# Fitting a minibinder to a recombinase catalytic domain

The surface in question is a β-strand flanked by helices and loops, on a resolvase/invertase-type recombinase catalytic domain-containing protein from Myxococcota. An 83-residue minibinder covers it, pairing its second strand with the target's strand and laying its second helix alongside.

Target sequence: MDPVWQRLWLRCQQHDWQSLAFIGSSKRDPDGVLEIAHGMARLASELGQELTVFDARNLGLKDMGRMLAQIQSITSRGKRCIVVLKLVTENATTVPMAQNVDAALLGVFIGETSVIAASRTVDEVGRPKFLGSVVLNASLAK

Starting binder: MRVTIKAKTAEELAEKVRAFAREHGLDFEEALEGFELLADLPFTVNLDSEDDDLFNVRLPSSEKGYSVRFVYDYDEGEYKAYI

Backbone model:
Amino acid sequence: MDPVWQRLWLRCQQHDWQSLAFIGSSKRDPDGVLEIAHGMARLASELGQELTVFDARNLGLKDMGRMLAQIQSITSRGKRCIVVLKLVTENATTVPMAQNVDAALLGVFIGETSVIAASRTVDEVGRPKFLGSVVLNASLAK
Amino acid sequence: MRVTIKAKTAEELAEKVRAFAREHGLDFEEALEGFELLADLPFTVNLDSEDDDLFNVRLPSSEKGYSVRFVYDYDEGEYKAYI
């Protein structure tokens, strides 16, 4: 496992959470945030932990209640999950979803992620929710 | 241009970079807003394989042809901006 992934995992584990929102967006690599979440799940599995990944990037308000119930079912059994969300400017459902989980992690794609959109997302979700951020250098924009 | 600006806190570094930008008629506000956002969170992990082991991000500016590299130097206990 790449040492940087282990460092990310250890930094997240400094806090006690069962459900973690991973919030970020990339139009050039729309699956990038989800791939990072799966990378964390694979690392957790190597350490003997089960970590379920929910893709909520395109979750509508009408389906939020069902997904939250699925999350609660997992966490009530003592298991963990990551919920992948877009920035608030791309999907407003991100705010209530992130506020109903234990913690949040911000994903920033350098040269692509709007600082204004990311800052607004942190402010609307609530800064104390955020464990930190993950930064990636996006491939050069075309 | 190669300029290094140092400060013990993120707030102080941002102020110094703004002063430098003002002195040279440049606009680094987009990069500074990004830095302030990231530095205000408990941690930042850069997944880029080019990263050394420090807080180390290069943020673009609206000023064409410019970006600012922000680093936290754990040995010196200070923030640095490379312009």
């Amino acid at each position: 496992m790449d040492p940087v992934w282990q460092r990310l995992w250890l930094r997240c584990q400094q806090h006690d959470w069962q459900s973690l929102a991973f919030i970020g967006s990339s139009k050039r690599d729309p699956d990038g945030v989800l791939e990072i979440a799966h990378g964390m799940a694979r690392l957790a599995s190597e350490l003997g932990q089960e970590l379920t990944v929910f893709d909520a990037r395109n979750l509508g308000l009408k389906d939020m209640g069902r997904m939250l119930a699925q999350i609660q079912s997992i966490t009530s059994r003592g298991k963990r999950c990551i919920v992948v969300l877009k920035l608030v400017t791309e999907n407003a459902t991100t705010v209530p979803m992130a506020q109903n989980v234990d913690a949040a992690l911000l994903g920033v794609f350098i040269g692509e992620t709007s600082v204004i959109a990311a800052s607004r997302t942190v402010d609307e979700v609530g800064r104390p929710k955020f464990l930190g951020s993950v930064v990636l250098n996006a491939s050069l924009a075309k | 241009m190669r300029v290094t600006i140092k400060a013990k806190t993120a707030e102080e570094l941002a102020e110094k970079v703004r002063a430098f930008a003002r002195e040279h008629g440049l606009d680094f506000e987009e990069a500074l807003e990004g830095f302030e956002l990231l530095a205000d969170l408990p941690f930042t992990v850069n997944l880029d394989s080019e990263d050394d082991d420090l807080f180390n991000v290069r943020l673009p500016s609206s000023e064409k042809g410019y970006s600012v590299r922000f680093v936290y130097d754990y040995d010196e206990g200070e923030y640095k901006a490379y312009i």

All structures and binding effects here are computed, and only experiments could confirm them. Each mutant is built from the incumbent, the best design so far, and compared with it. Edited positions always belong to the binder.

## The second helix and neighbouring loops

What follows from L to Y at position 37 and N to W at position 46? L37 lies against target A118 and S119, while N46 skims target V135 and N137.

Prediction: This mutant is expected to be a much weaker binder. No reliable pose emerges. Either large ring might crowd the interface.

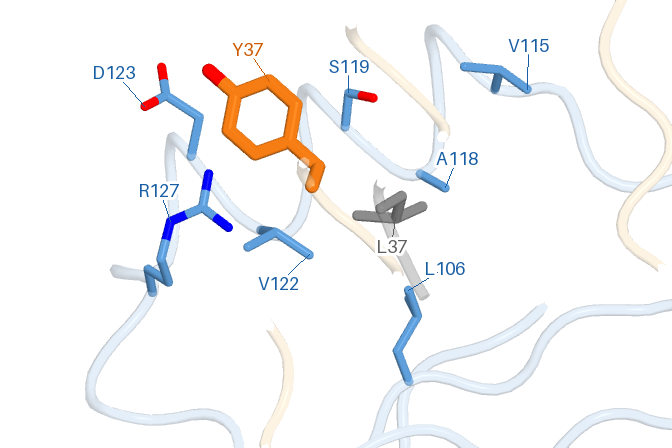
L to Y at position 37 near target A118 and S119, with the old side chain gray, the new one orange and target residues blue. Dashes in these pictures mark polar contacts in a single prediction; the text counts only contacts that most of the models share.

How about E to I at position 30 with L to V at position 41? E30 grazes target V115, and the loop residue L41 rests against target L106, F130 and G132.

Prediction: Affinity is expected to fall sharply, and the binder cannot be placed with confidence. Valine may be too short to fill leucine's place, though the other edit could contribute.

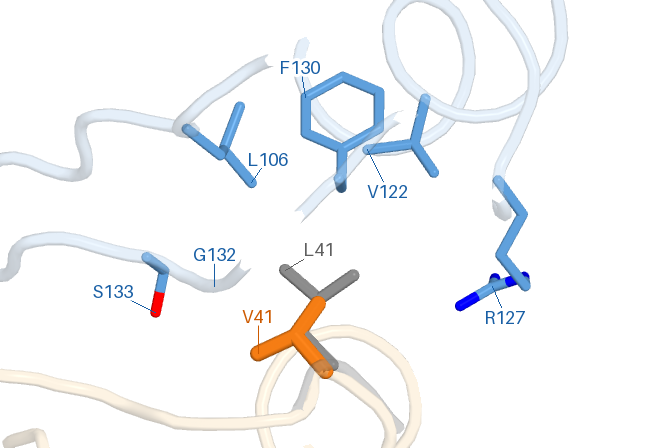
L to V at position 41, beside target L106, F130 and G132.

Suppose we make G to L at position 34 and L to D at position 54? The helical G34 hardly reaches target V115, and L54, in a loop, has no lasting contact.

Prediction: Predicted affinity increases. L34 now presses against V115, and D54 forms salt bridges with target R7 and R11. Added nonpolar contact and complementary charge could both help. This mutant becomes the incumbent.

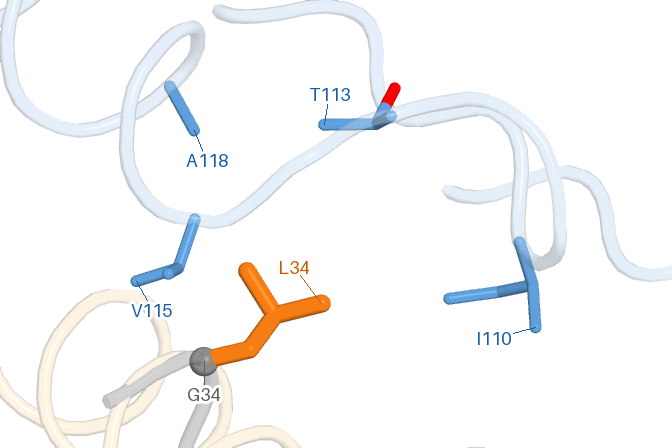
G to L at position 34, near target V115 and A118.

## Around the paired strand

What of P to F at position 42 and N to H at position 46? P42 meets target L131 just before the binder's strand, and N46 now lies against target V135.

Prediction: The mutant is predicted to bind far more weakly. F42 keeps the L131 contact and adds a backbone hydrogen bond, but H46 only brushes V135. Losing proline's rigidity may matter, although the contacts hardly explain so large a drop.

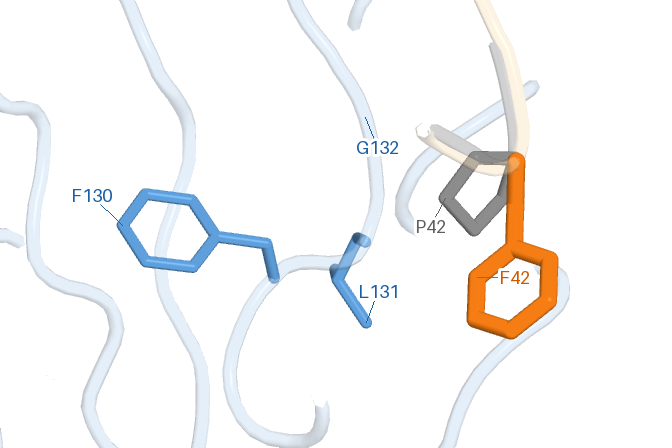
P to F at position 42, beside target F130, L131 and G132.

And V to I at position 17 with L to W at position 47? V17 sits away from the target. L47 nestles among target V4, W5, I36, V134 and L136, its backbone bonded to V135.

Prediction: These edits are expected to enhance affinity, and both are carried forward. W47 keeps those contacts and also reaches target L8, while I17 stays off the interface. The larger ring probably fills this hydrophobic pocket better.

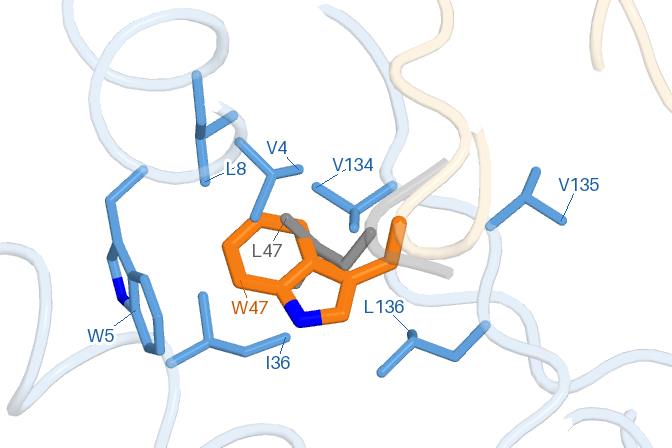
L to W at position 47, among target V4, W5, L8, I36, V134 and L136.

Now, P to D at position 42 and D to S at position 54? P42 touches target L131, and D54 pairs with target R11.

Prediction: The predicted affinity decreases. D42 hydrogen-bonds to target H15 and the L131 backbone, but S54 loses touch with the target. The new bonds apparently cannot repay the lost salt bridge, the lost proline, or both.

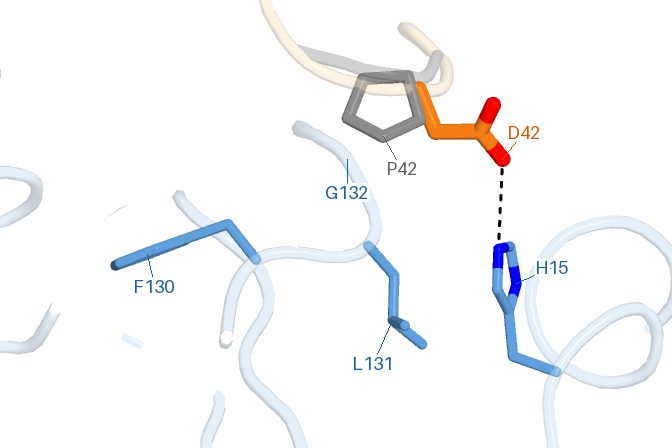
P to D at position 42, near target H15 and L131.

## The third strand and surrounding positions

What happens with E to Y at position 30 and P to F at position 60? E30 grazes target V115, while P60, on the third strand, leans on target I110.

Prediction: A weaker binder is expected. Y30 meets V115 and hydrogen-bonds to the backbone of target G111 and T113, but F60 leaves I110. Binder W47 also loses target L8, suggesting an unfavorable shift in fit.

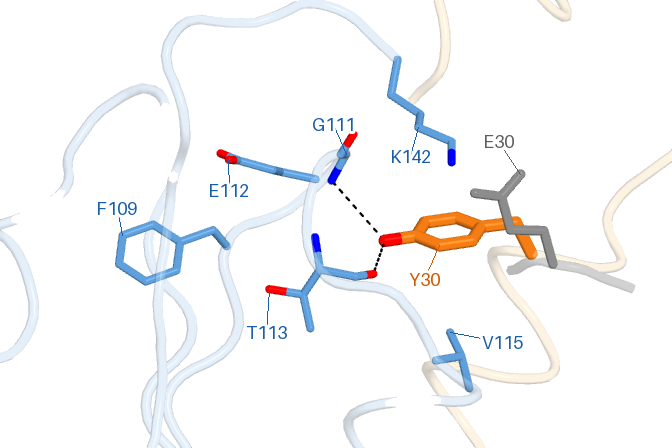
E to Y at position 30, near target G111, T113 and V115.

What about F to L at position 28 and V to A at position 57? F28 has no regular partner on the target, and V57 touches target V135.

Prediction: Predicted affinity is essentially unchanged, so the incumbent stays. L28 remains off the interface and A57 scarcely reaches V135, suggesting that valine's contact is dispensable.

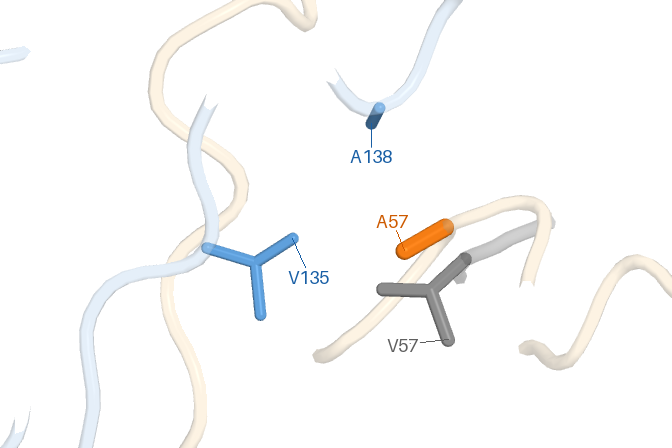
V to A at position 57, near target V135 and A138.

Where do F to Q at position 43 and V to T at position 57 lead? V57 touches target V135. F43, on the paired strand, sits among target L8, R11, L105, L131 and G132, its backbone bonded to S133.

Prediction: The edits are expected to reduce affinity greatly, and no dependable pose results. Since position 57 tolerated alanine, suspicion falls mainly on placing polar glutamine in a largely nonpolar pocket.

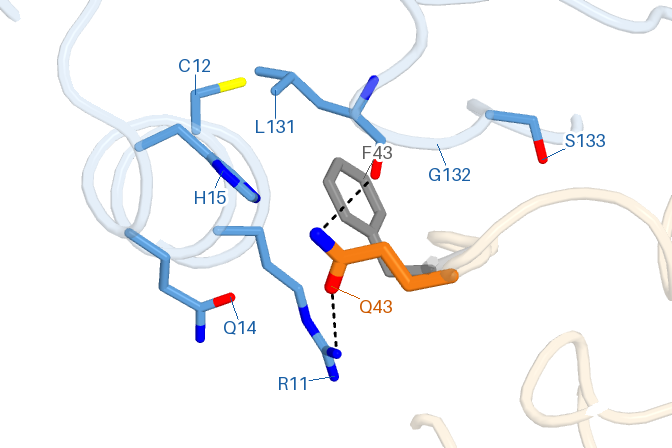
F to Q at position 43, near target R11, L131, G132 and S133.

How do D to E at position 52 and R to K at position 58 fare? D52 lies against target R7, and R58 skims target I110.

Prediction: The mutant is predicted to bind about as tightly as the incumbent, which remains. E52 and K58 make only glancing contacts, and preserving both charges probably limits the effect.

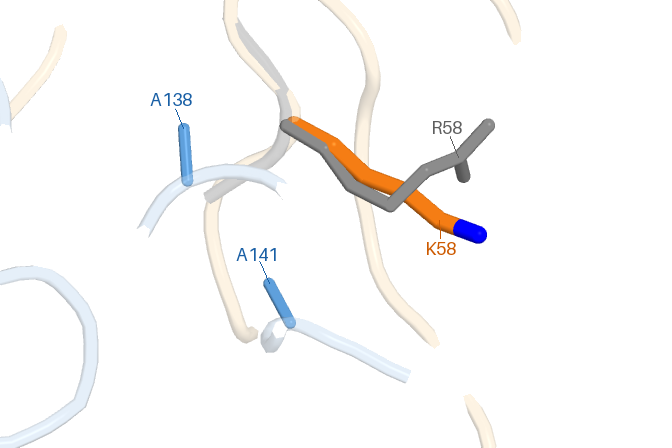
R to K at position 58, near target A138 and A141.

What if F to L at position 28 and V to A at position 57 come with E to D at position 63? Of the old residues, only V57 steadily touches the target, at V135.

Prediction: No real change in affinity is expected, and the edits are not kept. A57 again only grazes V135, and D63 stays clear of the target, so shortening this acid seems immaterial.

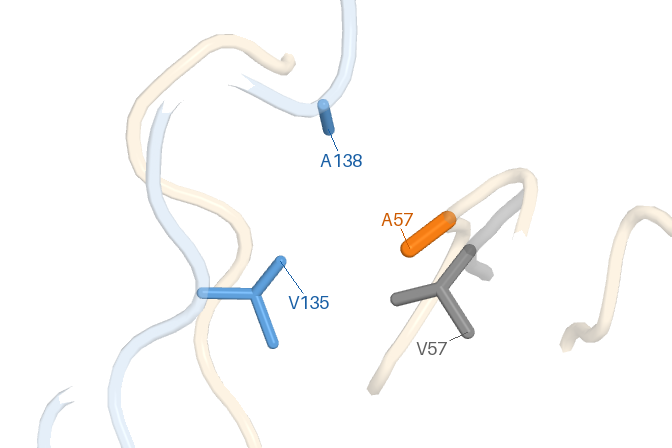
V to A at position 57, beside target V135 and A138.

What comes of P to W at position 42, D to W at position 54 and V to Y at position 57? The old residues contact target L131, R11 and V135, respectively.

Prediction: This combination is predicted to bind more weakly. W42 lies against target H15 and L131, but W54 and Y57 hardly engage the target. Added bulk seems a poor trade for the salt bridge and proline.

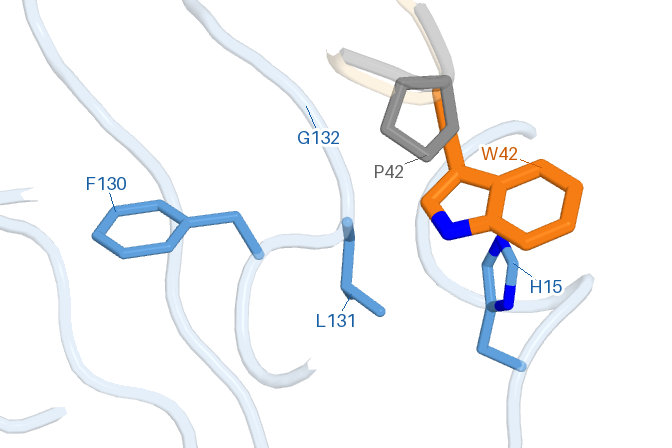
P to W at position 42, near target H15 and L131.

And F to M at position 43, D to L at position 48 and R to T at position 58? F43 fills its pocket by target L105, D48 hydrogen-bonds to the target N137 backbone, and R58 skims target I110.

Prediction: Expected affinity decreases. M43 retains target R11 and L131 but loses L8, L105 and G132. L48 exchanges the hydrogen bond for contact with target L136, and T58 remains peripheral. An underfilled pocket is one plausible cause.

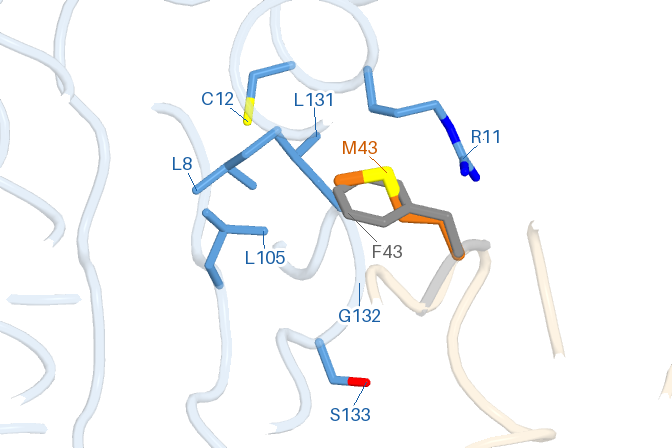
F to M at position 43, among target L8, R11, L105 and L131.

What if F to L at position 28 and V to A at position 57 accompany L to F at position 59? F28 is off the interface, V57 touches target V135, and L59 only brushes target I110.

Prediction: This mutant is expected to be a stronger binder and becomes the incumbent. F59 settles against I110. Because the other two edits were neutral together, the credit probably belongs to phenylalanine, whose ring reaches this nonpolar side chain.

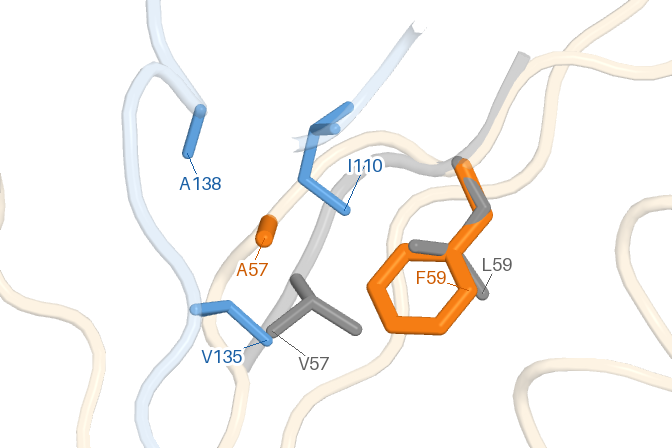
L to F at position 59 and V to A at position 57, with target I110, V135 and A138.

## The acidic loop and the nonpolar contacts

What follows from D to E at position 51 and F to H at position 59? D51 makes a backbone hydrogen bond with target R7, and F59 covers target I110.

Prediction: Predicted affinity decreases steeply. E51 loses that bond, and the more polar H59 leaves I110. Binder D52 and D54 also release target R11, although D53 picks it up. Both regions may pay a price.

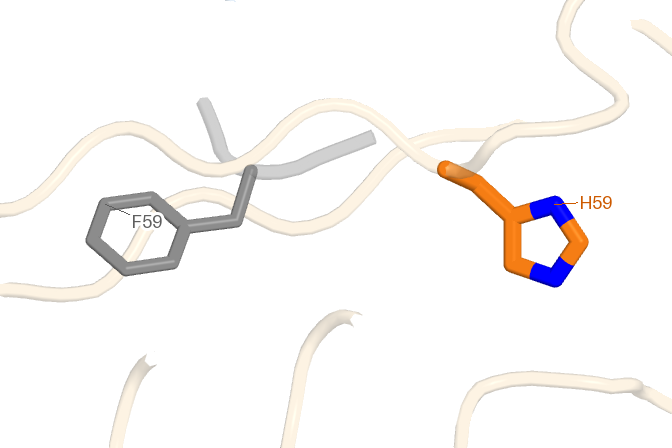
F to H at position 59, with the old binder laid onto the new pose and no target residue close enough to draw.

How about F to T at position 43, N to I at position 46 and D to A at position 52? F43 occupies its pocket, N46 touches target V135, and D52 makes a backbone hydrogen bond with target R11.

Prediction: A far weaker binder is expected. T43 merely grazes target L131 and loses the backbone pairing with S133. I46 meets target L8, and A52 detaches. Emptying the pocket probably loosens the strand, though all three edits may contribute.

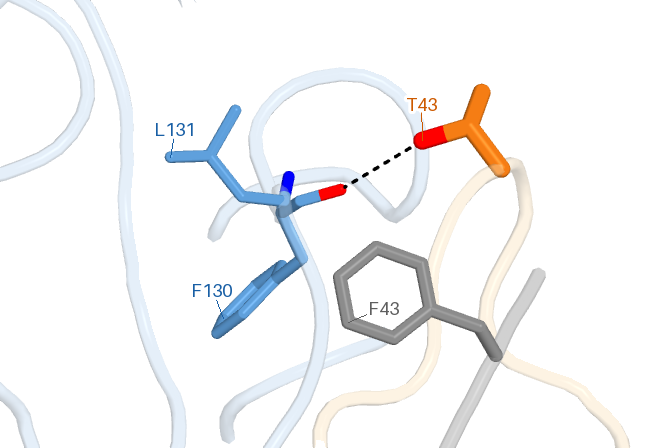
F to T at position 43 near target F130 and L131, with the old binder laid onto the new pose.

What about L to K at position 37, F to W at position 43 and F to A at position 59? L37 rests against target A118, S119 and V122, F43 sits by target L105, and F59 covers target I110.

Prediction: The mutant is predicted to bind much more weakly. W43 keeps the pocket contacts and adds hydrogen bonds, and K37 forms a salt bridge with target D123. Yet K37 leaves A118 and A59 misses I110, so lost nonpolar contact may outweigh these gains.

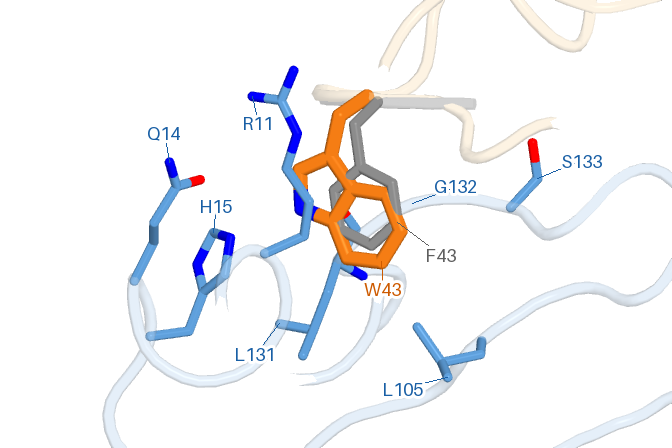
F to W at position 43, near target R11, H15, L105 and L131.

What happens with D to W at position 40, L to Y at position 41 and F to W at position 59? D40 forms a salt bridge with target R127, L41 meets target F130 and G132, and F59 covers target I110.

Prediction: These edits are expected to reduce affinity severely, leaving no trustworthy pose. Tryptophan cannot replace aspartate's charge, and any of the larger rings might clash.

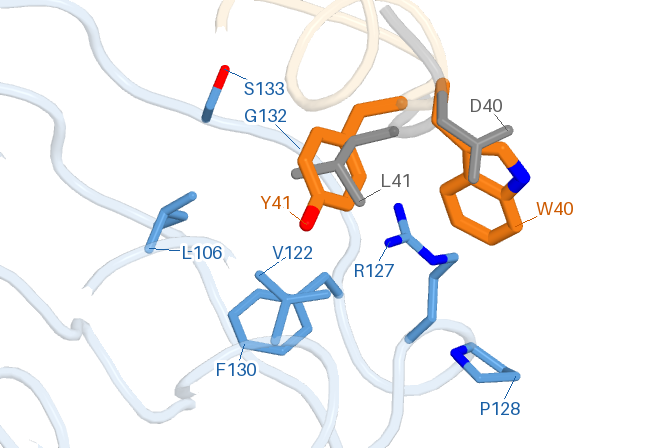
L to Y at position 41 and D to W at position 40, near target R127, F130 and G132.

## What this target wants

The best design overall carries I17, L28, L34, W47, D54, A57 and F59. It is predicted to bind much more tightly than the starting binder, with a confidently modelled interface.

Final binder: MRVTIKAKTAEELAEKIRAFAREHGLDLEEALELFELLADLPFTVNWDSEDDDDFNARFPSSEKGYSVRFVYDYDEGEYKAYI

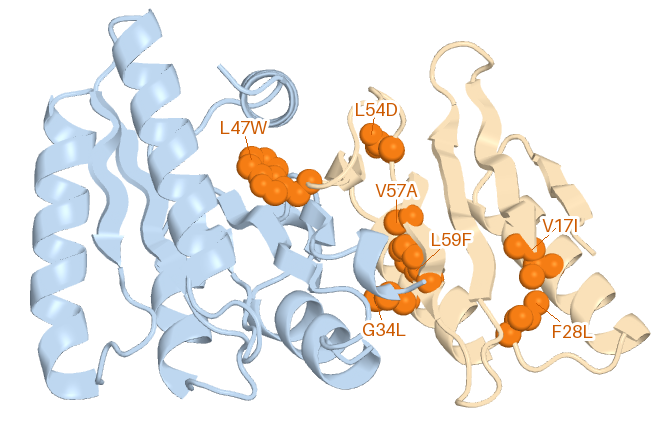
The final complex, with the target pale blue, the binder pale orange and side chains that differ from the start as orange spheres.

The predictions favor a binder strand paired with target S133 and V135, with an aromatic anchor at each end: F43 by target L105 and L131, and W47 by target W5 and L136. Around it they favor leucines at binder positions 34, 37 and 41, and F59 against target I110. Acidic D40 and D54 suit target R127 and R11.

They disfavor mutants with smaller or polar residues at positions 43 and 59, and those replacing P42, N46 or D54, although these edits always came with others. Extra hydrogen bonds or bulk alone did not ensure higher predicted affinity. Binder positions 28, 57, 58 and 63 appear to tolerate modest changes.